Side-chain changes in a minibinder against Lon protease

The surface this binder covers on Lon protease from Pseudomonadota has two parts: the side of a long helix, where nonpolar and aromatic side chains lie among charged ones, and a neighbouring patch of strands. The binder is a 64-residue protein with two helices.

Target sequence: MNAERSERIEIPALPLRDVVVYPHMVIPLFVGREKSIRCLEAAMDQDKKVLMVAQKDATMDEPGVNDLFSVGTVASILQMLKLPDGTVKVLVEGIQRARITTLADNGEHFSAQAEYLASTSIDEQEQEVMIRTAVNQFDGYIKLNKKIRRKS

Starting binder: SPDEAEFRSLMEQRNNFAVMFFMLDELAEILSEDEFEELLDEMEEGMEELKRMMRDFLRRLRRR

Predicted structure:
Amino acid sequence: MNAERSERIEIPALPLRDVVVYPHMVIPLFVGREKSIRCLEAAMDQDKKVLMVAQKDATMDEPGVNDLFSVGTVASILQMLKLPDGTVKVLVEGIQRARITTLADNGEHFSAQAEYLASTSIDEQEQEVMIRTAVNQFDGYIKLNKKIRRKS
Amino acid sequence: SPDEAEFRSLMEQRNNFAVMFFMLDELAEILSEDEFEELLDEMEEGMEELKRMMRDFLRRLRRR
């Protein structure tokens, strides 16, 4: 009907096991799966945008197209660093939620056709979830800092 | 609104720590051992304070 504000995109898609990415949230990720690394590299060659989408089963090592949820978050890659052991350290910022209309495996990585979902103000229930998630993440960060400190 | 402004400020501060955490290995290569230990001290203190502020915010939201 009216396509002026209903933007459709084609974008590399990255399956996530346990991490939830919200719009405006900055998240460090460590990526070891070769398919996921190729996904991030493809995104870097284009516009540094990647669609983050959760796996239905977090324990699955090689999810297929039917193993992913249908709504994810488009994120911008802020920084990407290859480590000596072949894993990749990447920093992303969530931009906007998107619904996957078509998900394909092109042999190198997942590719999605998606539609942006309307950006709405963050209500109190969503604020609670985001803050609770942040508090839990900090417990992990603080423990890692203490371990580094003991080694020195 | 004041609550929304506070939420945004908390999340921005959280994002700053996420960036610092991402850069720890690189900072360890640039800083002296003493400077890096001081950075870790400052990060721990700041993250503990931010965590307290976020928990206070959660308590206020749940009372509503």
């Amino acid at each position: 009907m009216n396509a002026e504000r209903s933007e459709r995109i084609e974008i590399p898609a990255l399956p996530l096991r346990d991490v939830v990415v919200y719009p405006h949230m900055v998240i460090p990720l460590f990526v070891g799966r070769e398919k996921s690394i190729r996904c991030l590299e493809a995104a870097m060659d284009q516009d540094k945008k990647v669609l983050m989408v959760a796996q239905k089963d977090a324990t699955m090592d090689e999810p297929g197209v039917n193993d992913l949820f249908s709504v994810g978050t488009v994120a911008s890659i802020l920084q990407m660093l290859k480590l000596p052991d072949g894993t990749v350290k990447v920093l992303v910022e969530g931009i906007q939620r998107a619904r996957i209309t078509t998900l394909a495996d092109n042999g190198e990585h997942f590719s999605a056709q998606a539609e942006y979902l309307a950006s709405t103000s963050i209500d109190e229930q969503e604020q609670e979830v985001m803050i609770r998630t942040a508090v839990n993440q900090f417990d992990g960060y603080i423990k890692l800092n203490k371990k580094i400190r003991r080694k020195s | 609104s004041p609550d929304e402004a506070e939420f945004r400020s908390l999340m921005e501060q959280r994002n700053n720590f996420a960036v610092m955490f991402f850069m720890l290995d690189e900072l360890a290569e640039i800083l002296s051992e003493d400077e890096f230990e001081e950075l870790l001290d400052e990060m721990e203190e700041g993250m503990e304070e931010l965590k307290r502020m976020m928990r206070d915010f959660l308590r206020r939201l749940r009372r509503r």

All structures and effects described here come from computation, not from experiment. Each variant is compared with its parent, the best design up to that point. Mutated residues always belong to the binder, and the residues they touch belong to the target.

The first variant combines F22Y and L58A. Phe22 rests against Pro28, Gln79, Leu81 and Lys89 to Leu91 on the strands, while Leu58 lies against Glu128, Ile131 and Arg132 on the helix. Between parent and variant, neither is predicted to be the better binder, so the parent stays. Tyr22 keeps most of the ring's contacts, giving up Leu81 and adding a hydrogen bond to Gln79, while Ala58 only grazes the helix. Both changes seem tolerated, although a gain at one could mask a loss at the other.

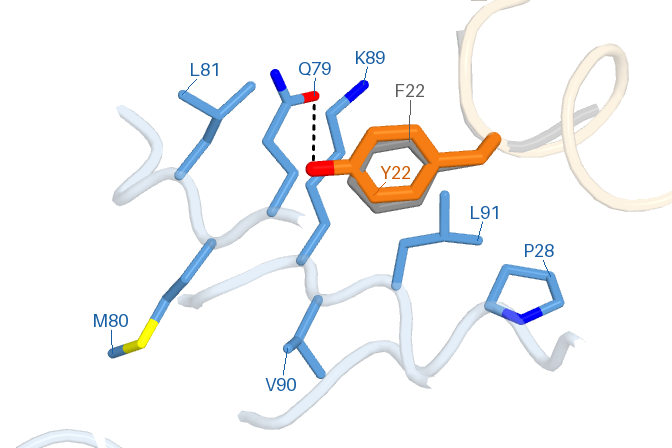
F22Y beside target Pro28, Gln79, Leu81 and Lys89 to Leu91, with the old side chain gray, the new one orange and target residues blue. The close-ups each come from a single predicted structure, whose polar contacts are dashed; the text counts only contacts that most of the models share.

F21I replaces a ring in the binder's first helix that touches Tyr141 and Leu144. This mutation is predicted to enhance affinity, and the variant becomes the parent. Ile21 retains only Tyr141, but the binder's Asn15 now reaches Met25, its Leu24 reaches Ile148, and its Leu40 makes a backbone hydrogen bond with Asn145. The smaller side chain may let both binder helices settle more closely on the target.

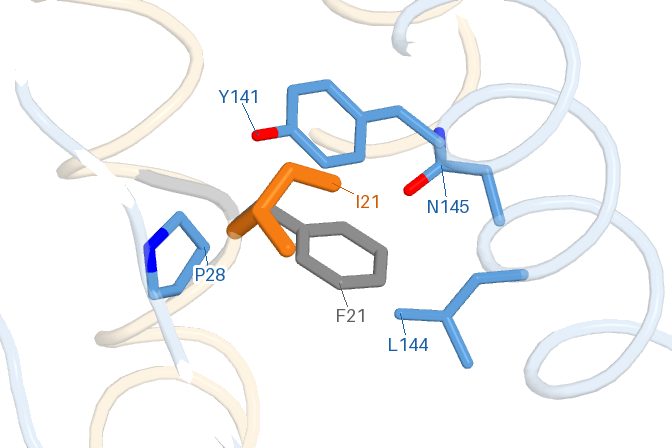
F21I with target Pro28, Tyr141, Leu144 and Asn145.

L58E puts a carboxylate in place of the leucine lying against Glu128, Ile131 and Arg132. In the model, the variant underperforms the parent and is set aside. Glu58 forms a salt bridge with Arg132, but loses Ile131 and sits close to the like charge of Glu128. Since alanine appeared acceptable here, repulsion is a likelier cause than lost bulk alone.

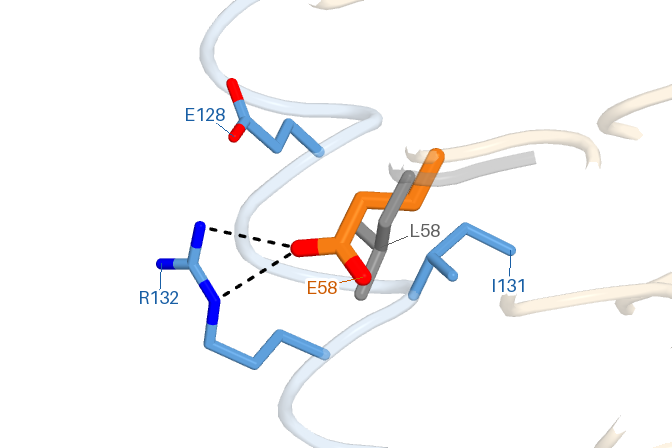
L58E with target Glu128, Ile131 and Arg132.

R55G removes a side chain in the binder's second helix that leans on Val135. According to the prediction, the variant binds about as well as the parent, which is retained. Gly55 hardly reaches Val135. The arginine had no salt bridge with the target to lose, and its contact is probably peripheral.

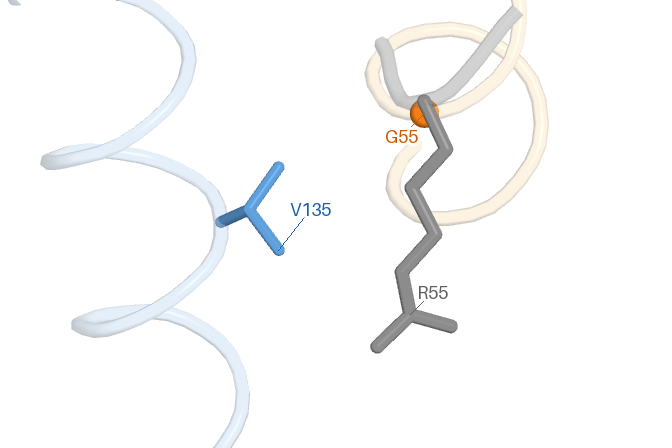
R55G with target Val135.

R14K comes together with I21F. Arg14 lies against Met25, Ala134 and Phe138 and hydrogen bonds to Gln137 and the Val26 backbone, while Ile21 touches Tyr141. Predicted binding is severely impaired, and neither mutation is kept. Lys14 holds on to Val26, Ala134 and Phe138 but loses Met25 and Gln137. Phe21 touches Phe30, Tyr141 and Leu144, yet the contacts with Ile148 and Asn145 that arrived with isoleucine disappear. Undoing F21I probably accounts for part of the loss, and the lysine may add to it.

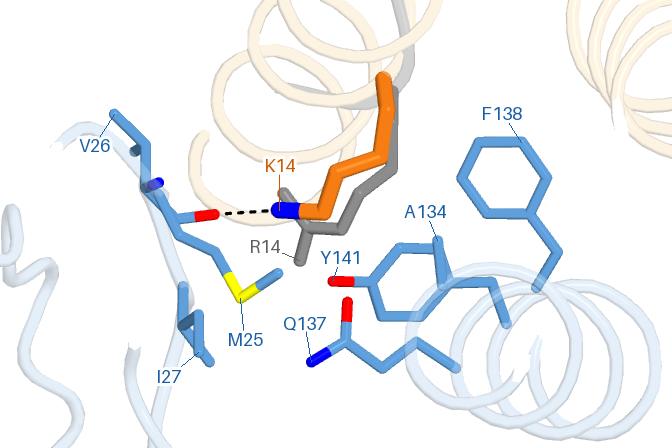
R14K with target Met25, Val26, Ala134, Gln137 and Phe138.

Another pairing, R14V with E48F, changes the same arginine between strands and helix, along with a glutamate that touches Ile142. Neither design emerges as the stronger predicted binder, and the parent stands. Val14 touches Ala134 and Phe138 without any hydrogen bond, and Phe48 still meets Ile142. Unless the new ring compensates for their loss, the arginine's hydrogen bonds appear dispensable.

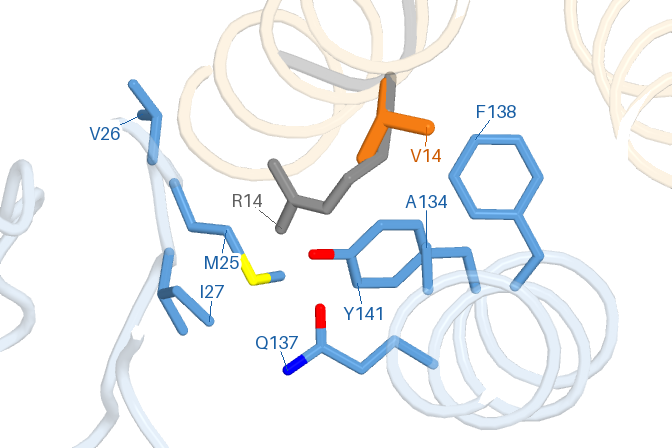
R14V with target Met25, Val26, Ala134, Gln137 and Phe138.

F22T and M54L alter the ring on the strand patch and a methionine that spans Ile131, Ala134, Val135 and Phe138. Together they are predicted to reduce affinity, so they are dropped. The binder shifts on the target. Thr22 touches only Phe30, and Leu54 keeps just Ile131 and Val135. Threonine is probably too small to cover the strands, and branched leucine may fit less well than flexible methionine, but their effects cannot be separated.

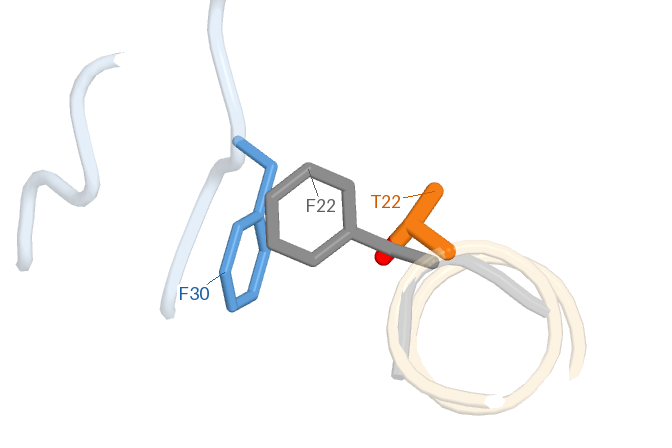
F22T with target Phe30, the old binder superimposed on the new pose.

The next variant carries F36V and M54F. Phe36 touches Ile148 toward the far end of the target helix, and Met54 covers the stretch from Ile131 to Phe138. The binder bearing both falls below the parent in the calculation and is not carried forward. Val36 has no stable contact with the target. Phe54 keeps the methionine's partners, but the binder's Phe7 and Leu10 lose Ile122 and Ile131, respectively. The cost could come from losing the ring at 36, from crowding at 54, or from both.

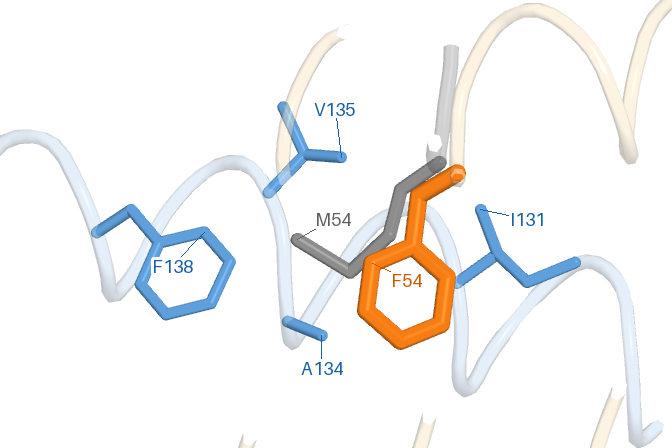
M54F with target Ile131, Ala134, Val135 and Phe138.

R14F and E37F exchange two charged residues for rings. Arg14 bridges the strands and helix, hydrogen bonding to Val26 and Gln137, and Glu37 forms a salt bridge with Arg149. The prediction has this variant binding better than the parent, and both mutations are carried forward. Phe14 nestles among Met25, Ile27, Ala134, Gln137 and Phe138, while Phe37 lies against Arg149 and Ser152. A ring plausibly fills the largely nonpolar site at 14 better than valine or a charged chain does, although neither mutation is tested alone.

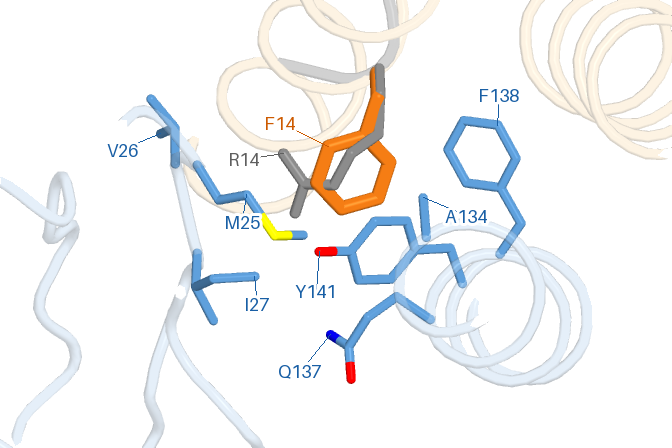
R14F with target Met25, Ile27, Ala134, Gln137 and Phe138.

F17Y and F57W modify two existing rings: Phe17 touches Phe138, and Phe57 touches Gln127 and Ile131. Computed binding improves, making this variant the parent. Tyr17 and Trp57 keep the same partners, while the binder's Met11 gains Ala134 and its Phe7 loses Ile122. The larger tryptophan may cover Ile131 more fully, but the contacts do not clearly explain the gain or assign it to either mutation.

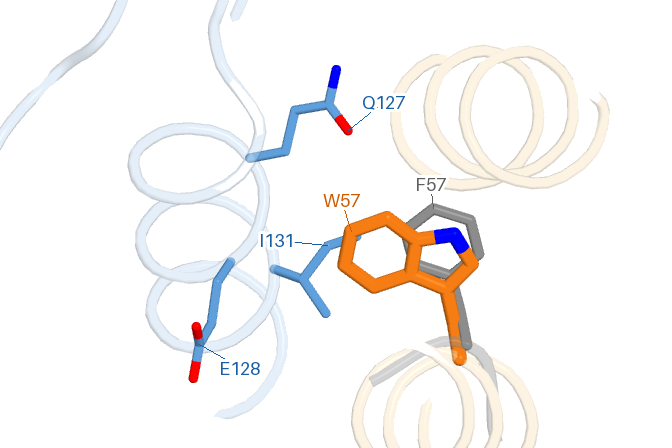
F57W with target Gln127, Glu128 and Ile131.

F22L and M47A replace the ring on the strands and a methionine lying across Phe138, Tyr141 and Ile142. Of the two designs, the parent is by far the better predicted binder, and it remains. Leu22 reaches only Pro28, losing the other strand contacts and the backbone hydrogen bond to Lys89. Ala47 no longer reaches Tyr141. The result fits the earlier threonine variant in suggesting that the strands need a broad ring, though the shortened side chain at 47 may share the blame.

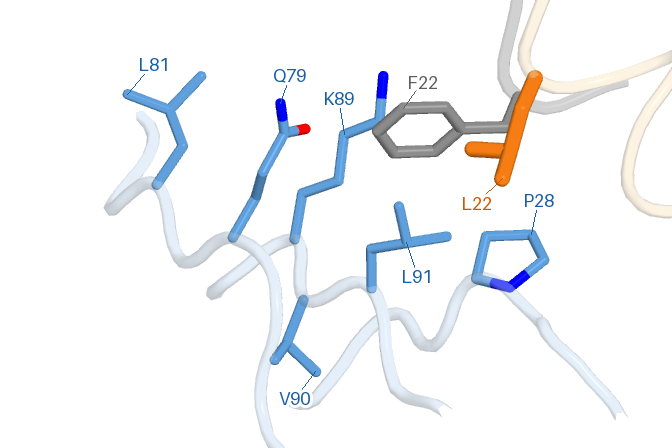
F22L with target Pro28, Gln79, Leu81 and Lys89 to Leu91.

D41E lengthens an acidic side chain that forms a salt bridge with Arg149. It is expected to leave affinity about the same, and the parent is kept. Glu41 touches Arg149 without the salt bridge, which passes to the binder's Glu44. One acid seemingly stands in for another at this end of the interface.

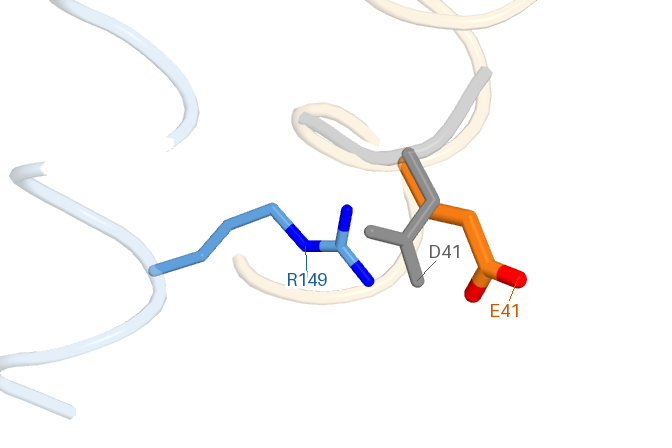
D41E with target Arg149.

E48Q and R62W each remove a charge. Glu48 touches Ile142, and Arg62 pairs with Glu128 while sitting near the like-charged Arg132. The modelled variant performs far below the parent and is discarded. The binder moves, leaving Gln48 only brushing Asp139 and Trp62 only brushing Gln125. Because position 48 accepted phenylalanine earlier, suspicion falls more on the lost salt bridge or added bulk at 62, though this is not isolated.

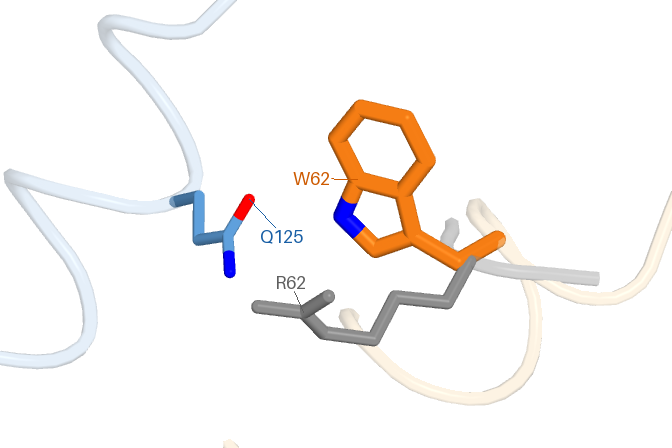
R62W with target Gln125, the old binder superimposed on the new pose.

L24M and L40F change two leucines near the far end of the target helix. Leu24 lightly touches Leu144, Asn145 and Ile148, and Leu40 sits against Asn145 and Ile148. According to the prediction, the variant binds worse than the parent, so both leucines stay. Met24 only grazes Asn145. Phe40 adds Arg149 and a backbone hydrogen bond to Asn145, but the binder's Glu44 loses Ile142 and its salt bridge with Lys146. The larger ring may gain its contacts at the expense of that neighbour.

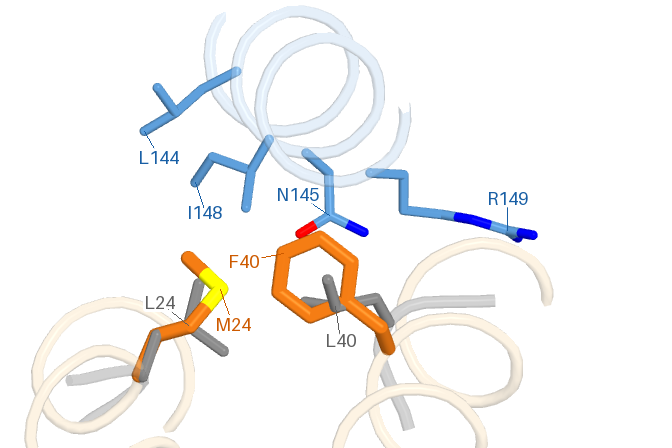
L40F and L24M with target Leu144, Asn145, Ile148 and Arg149.

L50Y places a larger, hydroxyl-bearing ring where leucine meets Phe138. Predicted binding is greatly impaired, and the mutation is not kept. The binder is displaced, with Tyr50 now against Val135, and its Leu10, Met11 and Phe14 lose Ile131, Ala134 and Gln137, respectively. This single mutation suggests that the closely packed space around Phe138 has no room for tyrosine at this position.

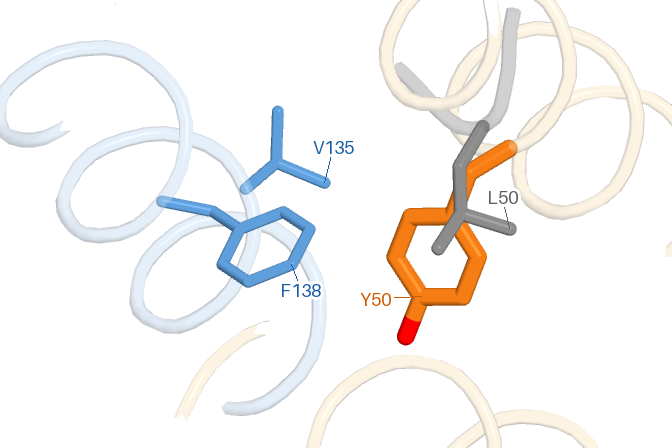
L50Y with target Val135 and Phe138.

N15Y is paired with W57H. Asn15 hydrogen bonds to the backbone of His24 and Val26 and touches Met25, while Trp57 covers Gln127 and Ile131. The parent is much the stronger of the two in the prediction and is retained. The binder changes position. Tyr15 touches Val26 without either hydrogen bond, and His57 hydrogen bonds to Gln127 but leaves Ile131. Tyrosine probably cannot match the small amide's fit to the strand backbone, and histidine offers less nonpolar surface, so either could be responsible.

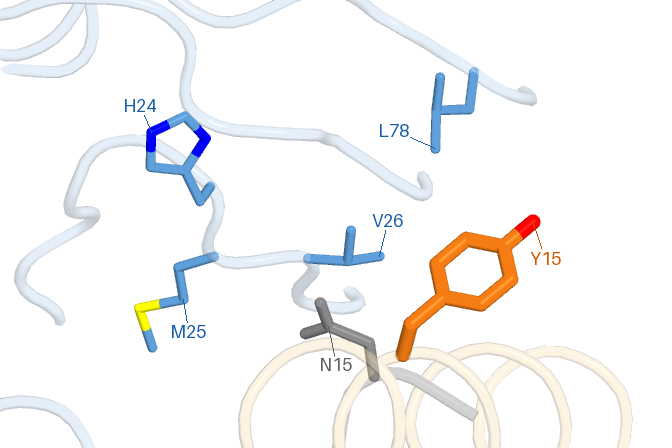
N15Y with target His24, Met25, Val26 and Leu78.

The best design overall carries R14F, F17Y, F21I, E37F and F57W, and is predicted to bind far better than the starting binder.

Final binder: SPDEAEFRSLMEQFNNYAVMIFMLDELAEILSEDEFFELLDEMEEGMEELKRMMRDWLRRLRRR

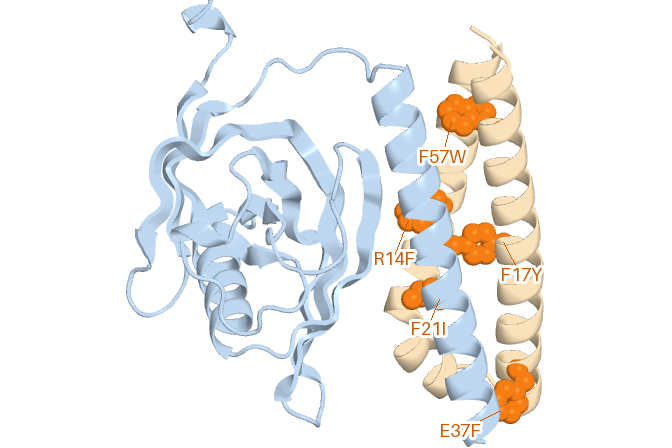
The final complex, with the target pale blue, the binder pale orange and side chains that differ from the start as orange spheres.

The predictions favor a binder that covers the target helix from Ile131 through Phe138 to Ile148 with well-fitted nonpolar side chains while also holding the strands. On the strands, they favor an aromatic ring at binder position 22, with asparagine at 15 to hydrogen bond to the target backbone. Along the helix, they favor isoleucine over phenylalanine at 21 and leucine over tyrosine at 50, both shown by single mutations. Evidence from paired mutations supports phenylalanine at 14, 36 and 37, tyrosine at 17, tryptophan at 57, leucine at 40 and methionine at 47 and 54.

At the edges, the best model keeps binder Arg62 against target Glu128, and binder acids facing target Lys89, Lys146 and Arg149. Binder position 55 appears permissive, and 41 accepts either acid. The predictions argue against an acid at 58 beside target Glu128, a smaller nonaromatic residue at 22, and added bulk at 50 and possibly at 40, 54 and 62. A mutation that gains contacts locally can still lower predicted affinity, so each is best judged by how the whole binder sits.